Interviewer: What is the target, and where is the site?

Designer: It is PCu(A)C, a copper chaperone from Pseudomonadota. The site is a methionine-rich surface of strands and neighboring loops.

Interviewer: The target sequence is MKALVATAFLASAASLPAWAANVSVTDAWARATMPGQKVSAAYMQIRTDAPARLLSATSPVVPRVEVHEMKMDAGVMRMRQLQAVDLPAGKTVSLEPGGLHIMLMNLPKPIAAGDVIPLTLVIESGGVQQTVEVKAEARAPGKGTMHGH

The starting binder, a nanobody, is QVQLVESGGGLVQTGDSLRLSCAASGRTSSIWAMGWFRQAPGKERELVAAILILDGHTYYADFAKGRFTISRDNAKNMLYLRMSSLKPEDTAVYYCAALVISVTGTKFRTYQYWGQGTQVTVSS

The predicted pose of the binder on its target:
Amino acid sequence: MKALVATAFLASAASLPAWAANVSVTDAWARATMPGQKVSAAYMQIRTDAPARLLSATSPVVPRVEVHEMKMDAGVMRMRQLQAVDLPAGKTVSLEPGGLHIMLMNLPKPIAAGDVIPLTLVIESGGVQQTVEVKAEARAPGKGTMHGH
Amino acid sequence: QVQLVESGGGLVQTGDSLRLSCAASGRTSSIWAMGWFRQAPGKERELVAAILILDGHTYYADFAKGRFTISRDNAKNMLYLRMSSLKPEDTAVYYCAALVISVTGTKFRTYQYWGQGTQVTVSS
């Protein structure tokens, strides 16, 4: 739209571009597995400069990758697969333990602390899809605790 | 499949502490979360506490906050509930439960595997 000239400045809010949003991913990491575990998760912070949606994630080293939400529903913890995650313009969306996360399933081998899990995100904005490459470094499993003997 | 066996219940007095244990065995490789539930006579089963196995994130029912601690020994496939400052209203059968993620995804998941329960009785 040429009319953005419109805008002599004043029209700087006239419309969002029809092209891909600028996507920033920070703090990407994965959970290292315990012996015998065939599932894990990856986490990150996602920010976009235009309204967008995370549609899916894939990895060349993980056979099955799904985007999930964990939440408490009527006092019961529930988890579900999501078909998309909304990414409001200018807001950081957190994928974090106990909330939104990328599930890593059917793992062919253990994930060790320090391993790097390559992920490809598919993000849609304004009807345009783009891919975003992310490297999630694995961190040690959450602590087991030796309580109350 | 997954088997869960609770232990550590018993009769205690108000103000006492007690630790419940749950041994998990079988196909534990896809356990995502474990939890403790309780059911008093004539009441519905309710969540006490839950833990995400790999990241250690915990959840507590309001009545449990500050008094109960859920924990797991990942190497031993053991889940624990340490209960302190016990009250008569904590009297219930306590159940261990596991949420398993299979390679065949589902739209919604909640706890699929349950132990037989262990009785906790708190006398005044």

How should we read the results?

Designer: Every structure and binding outcome here is computed, with nothing measured. Numbering runs sequentially along each chain, without an antibody scheme. Each step mutates the parent, the best binder so far.

Interviewer: The first step is W32L+T104N. In CDR1, W32 contacts target V39, S40, M79, H101 and M103; in CDR3, T104 grazes target R64.

Designer: Predicted binding is essentially unchanged, so the parent stays. The pose shifts, L32 keeps target M79 and M103, and N104 brushes target Q81. Leucine may supply enough hydrophobic surface for those methionines.

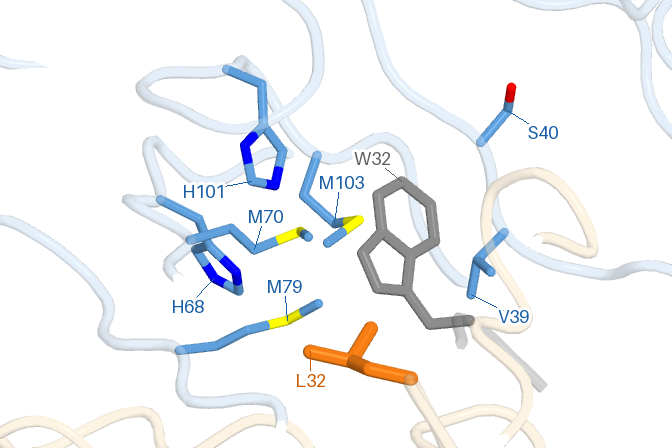
W32L is shown with the old side chain gray, the new one orange, and target residues, including M79 and M103, blue. Here and below, any dashes link polar atoms that lie close in one sampled model; the discussion ignores those that don't recur across predictions.

Interviewer: What about L54H+S102I+K107D? In CDR2, L54 meets target Q37, V39 and S40, and its backbone hydrogen-bonds to target R31. Binder S102 skims target R64, and K107 skims target M79 and R80.

Designer: The calculation strongly disfavors it. The binder has no reliable placement, so contacts cannot tell us which mutation is responsible.

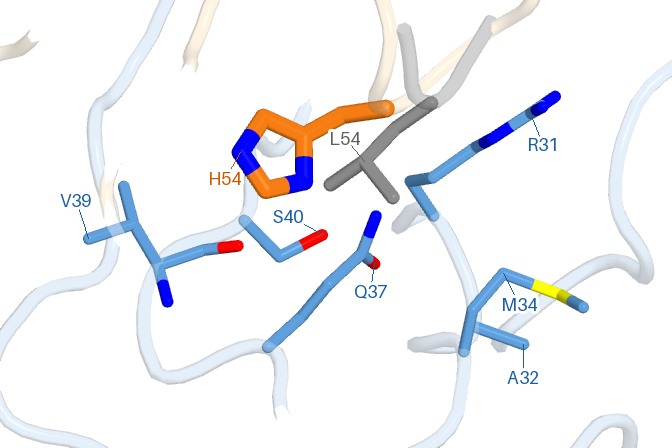
L54H is shown near target R31, Q37, V39 and S40.

Interviewer: Next is I101V+V103D+Y111F, in CDR3. I101 lies against target M79, M103 and M105, V103 grazes target R64, and Y111 rests on target M77.

Designer: This is a far better predicted binder and becomes the parent. V101 contacts target V39, M103 and M105, D103 reaches target N106, and F111 keeps target M77. Valine may fit the hydrophobic patch better, and aspartate may suit its polar neighbor, but no single mutation can take the credit.

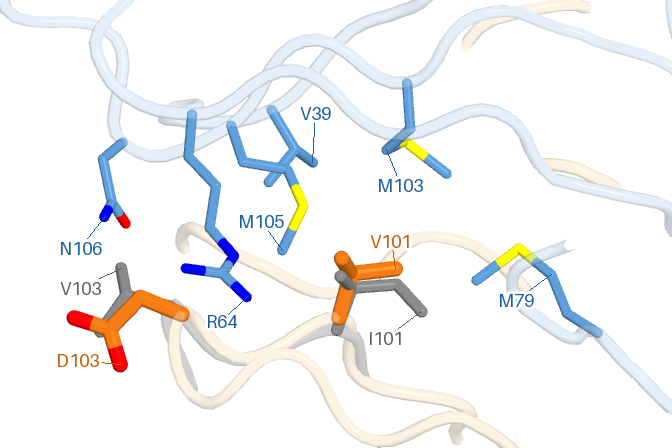
I101V and V103D are shown with target V39, M103, M105 and N106.

Interviewer: And D55K+K107W? Binder D55 forms a salt bridge with target R31, hydrogen-bonds to target Y43 and touches target P97. Binder K107 pairs backbones with target Q81.

Designer: It is much less likely to bind, by the model, and no dependable pose emerges. Lysine beside target R31 could cause repulsion, though the tryptophan may also contribute.

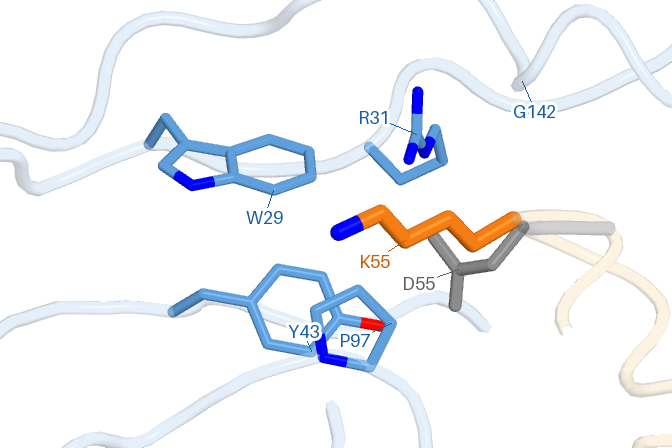
D55K is overlaid on the parent's pose beside target R31, Y43 and P97.

Interviewer: What does D55M do alone, at that same contact with target R31, Y43 and P97?

Designer: It is expected to reduce affinity. M55 still touches those residues but makes neither the salt bridge nor the hydrogen bond, suggesting that filling the space is not enough.

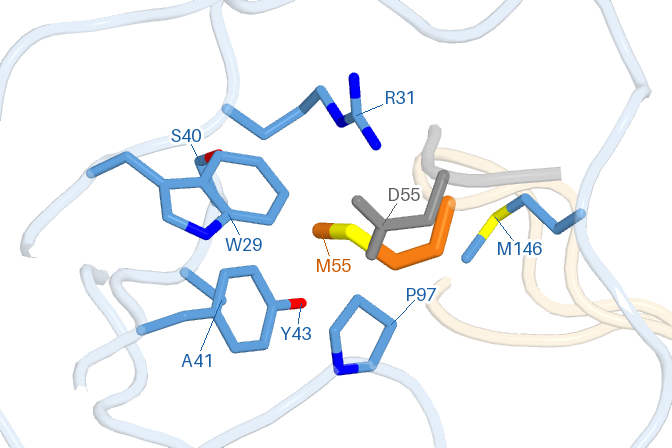
D55M is shown with target R31, Y43 and P97.

Interviewer: Consider I31Y+L54D+D103E. Binder I31 brushes target Q37 and V39. L54 now contacts target R31, T33, M34 and S40 and pairs backbones with target G142, while D103 meets target N106.

Designer: The result is a far poorer predicted binder. Y31 and E103 find no lasting partners. D54 bonds with target R31 and Y43, while binder D55 loses Y43. The adjacent aspartates may compete, although the other mutations cloud that reading.

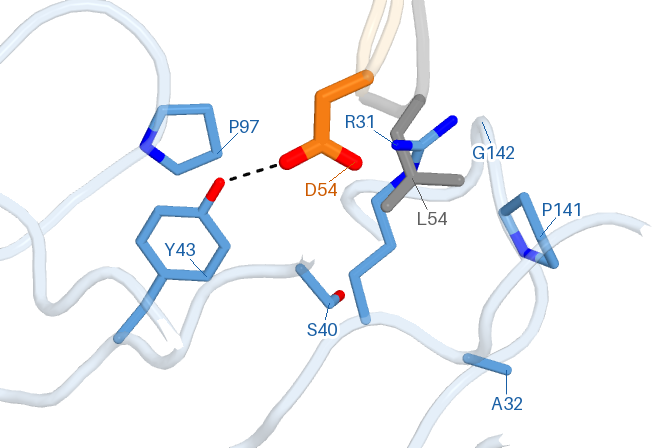
L54D is shown among target R31, S40, Y43 and G142.

Interviewer: How about W32Y+D55M+D103Y? W32 lies against target S40, A41, M79 and M103, D55 bonds with target R31 and Y43, and D103 touches target N106.

Designer: The calculation disfavors it. In a shifted pose, Y32 keeps the methionines, M55 loses aspartate's side-chain bonds, and Y103 has no stable contact. D55M is unfavorable alone, so it may explain part of the decline.

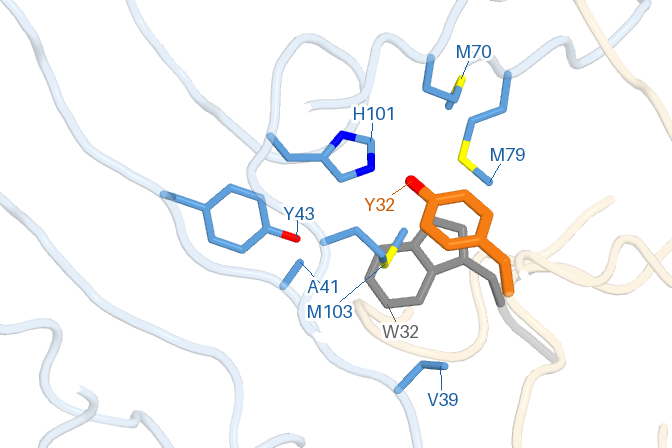
W32Y is shown with target A41, M79 and M103.

Interviewer: And V101L, where the valine sits against target V39, M103 and M105?

Designer: Affinity is expected to fall sharply. L101 trades target M105 for M79, and binder D55 loses its salt bridge. Leucine is longer and branches farther from the backbone, so it may nudge the interface out of register.

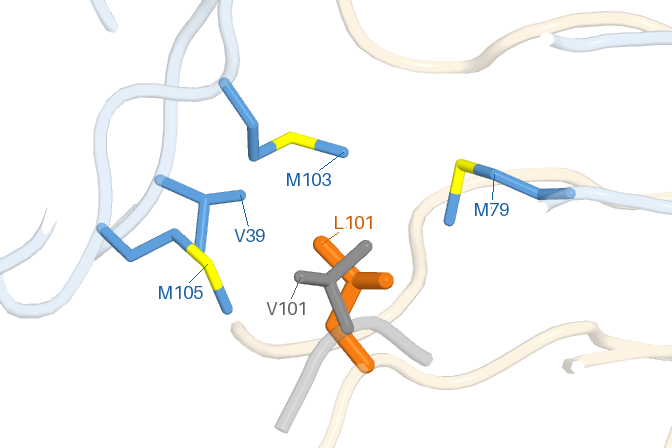
V101L is shown with target V39, M79, M103 and M105.

Interviewer: Next comes G105S+R109E. Binder G105 grazes target R64. R109 has a salt bridge to target E66, a hydrogen bond to target H68 and a backbone pairing with target M79.

Designer: By the model, this is less likely to bind. The S105 backbone bonds to target R64, but E109 only skims target M77, R78 and M79. Repulsion from target E66 is a plausible cause.

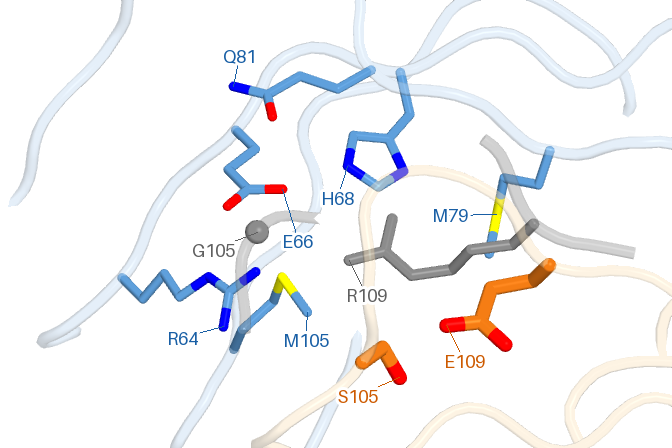
R109E and G105S are shown near target R64, E66, H68 and M79.

Interviewer: What of L54E alone? The leucine touches target R31, T33, M34, S40 and G142.

Designer: It is heavily disfavored by the calculation. E54 touches target S40 and bonds to target R31 through its own backbone, while binder D55 loses its salt bridge. A charged group seems a poor replacement for leucine's nonpolar surface.

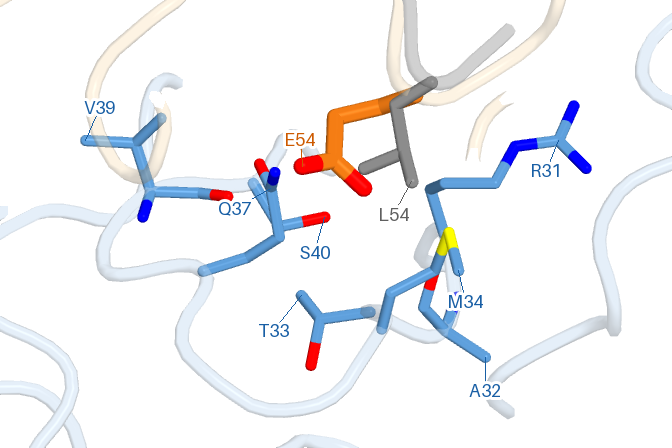
L54E is shown with target R31, T33, M34 and S40.

Interviewer: And L54Y, starting from those same leucine contacts?

Designer: That gives a much poorer predicted binder. Y54 contacts target R31, Q37 and G142, but not T33, M34 or S40. Binder D55 again loses its salt bridge, so shape probably matters as well as charge.

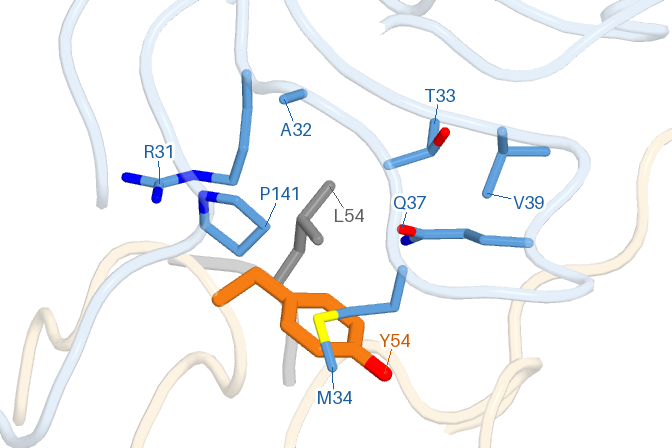
L54Y is shown with target R31, T33, M34 and Q37.

Interviewer: Take L54V+R109N+F111N. L54 has those same partners, R109 engages target E66, H68 and M79, and F111 rests on target M77.

Designer: These mutations are expected to reduce affinity. The binder shifts, N109 and N111 lack persistent contacts, and V54 retains only target R31 and S40. The binder's D55 salt bridge also goes. The shorter side chains may lack reach, but their effects cannot be separated.

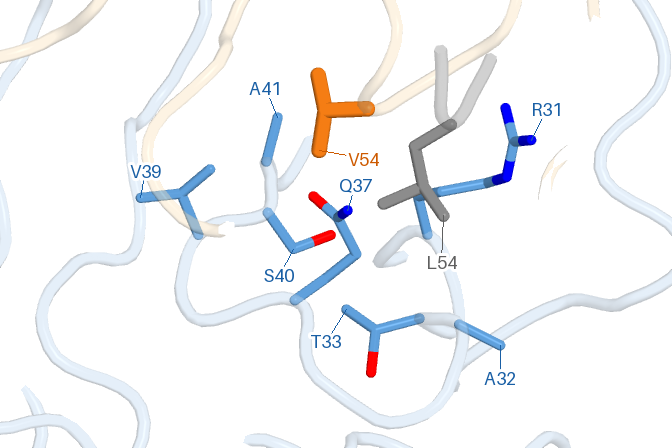
L54V is shown with target R31, T33 and S40.

Interviewer: What happens with R109Y, replacing the arginine that bonds to target E66, H68 and M79?

Designer: The calculation favors it, and it becomes the parent. Y109 hydrogen-bonds to target E66, lies against target H68 and M79, and preserves the backbone pairing. The ring's added contact may more than repay the lost salt bridge.

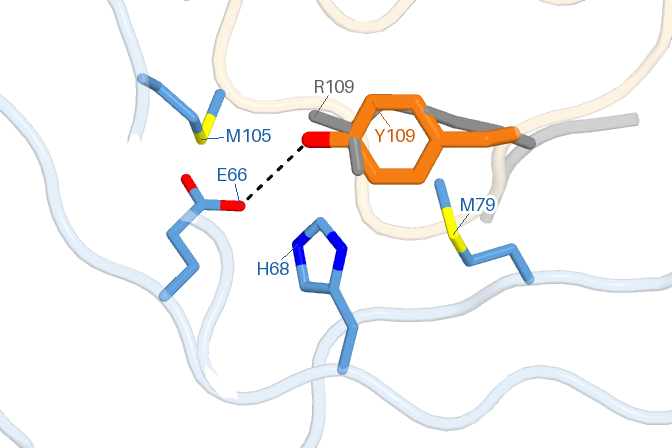
R109Y is shown with target E66, H68 and M79.

Interviewer: And D55N? The aspartate still engages target R31, Y43 and P97.

Designer: Binding becomes less likely, by the model. N55 hydrogen-bonds to target R31 and Y43 but cannot form a salt bridge. Since its shape is so similar, the negative charge appears to matter, consistent with D55M.

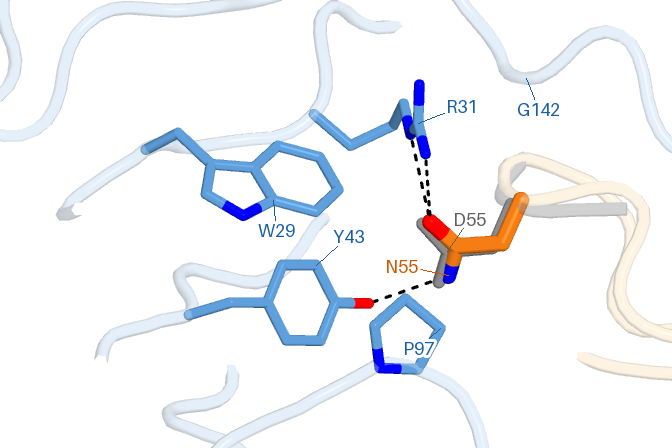
D55N is shown beside target R31, Y43 and P97.

Interviewer: What about H57N+D103P? Binder H57 contacts target P97 and G98. D103 hydrogen-bonds to target N106 and, through its backbone, target R64.

Designer: It is a better predicted binder, and both mutations are kept. N57 only brushes target P97, while the backbones of binder P103 and T104 bond to target N106 and R64, respectively. Proline may stiffen CDR3 in a useful shape, though neither mutation is tested alone.

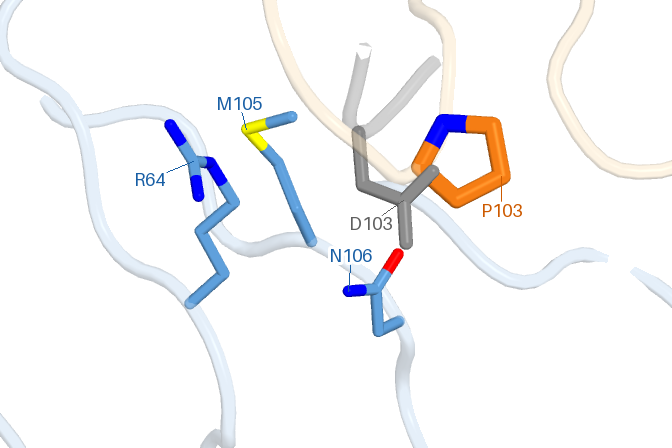
D103P is shown with target R64, M105 and N106.

Interviewer: Which design is best overall?

Designer: The one carrying H57N+I101V+V103P+R109Y+Y111F, a far better predicted binder than the start, with a confidently modelled interface. Its sequence is QVQLVESGGGLVQTGDSLRLSCAASGRTSSIWAMGWFRQAPGKERELVAAILILDGNTYYADFAKGRFTISRDNAKNMLYLRMSSLKPEDTAVYYCAALVVSPTGTKFYTFQYWGQGTQVTVSS

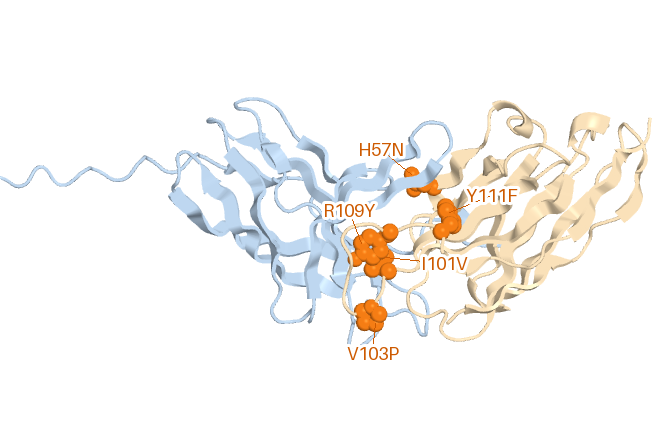
The final complex shows the target in pale blue, the binder in pale orange, and side chains that differ from the start as orange spheres.

Interviewer: So what does this target want from a binder?

Designer: The predictions favor well-fitted hydrophobic side chains with a few precise polar bonds. In CDR2, they favor leucine at 54 against target T33 and M34, and aspartate at 55 for target R31 and Y43. In CDR3, they favor compact valine at 101 among target V39, M103 and M105, and tyrosine at 109 beside target E66, H68 and M79. Binder W32 and F111 cover target methionines, and binder P103 may shape the loop, though the evidence for those comes only from combined mutations.

They argue against acidic or bulky aromatic residues at binder position 54, losing the negative charge at 55, leucine at 101 and, less certainly, acidic or short polar residues at 109.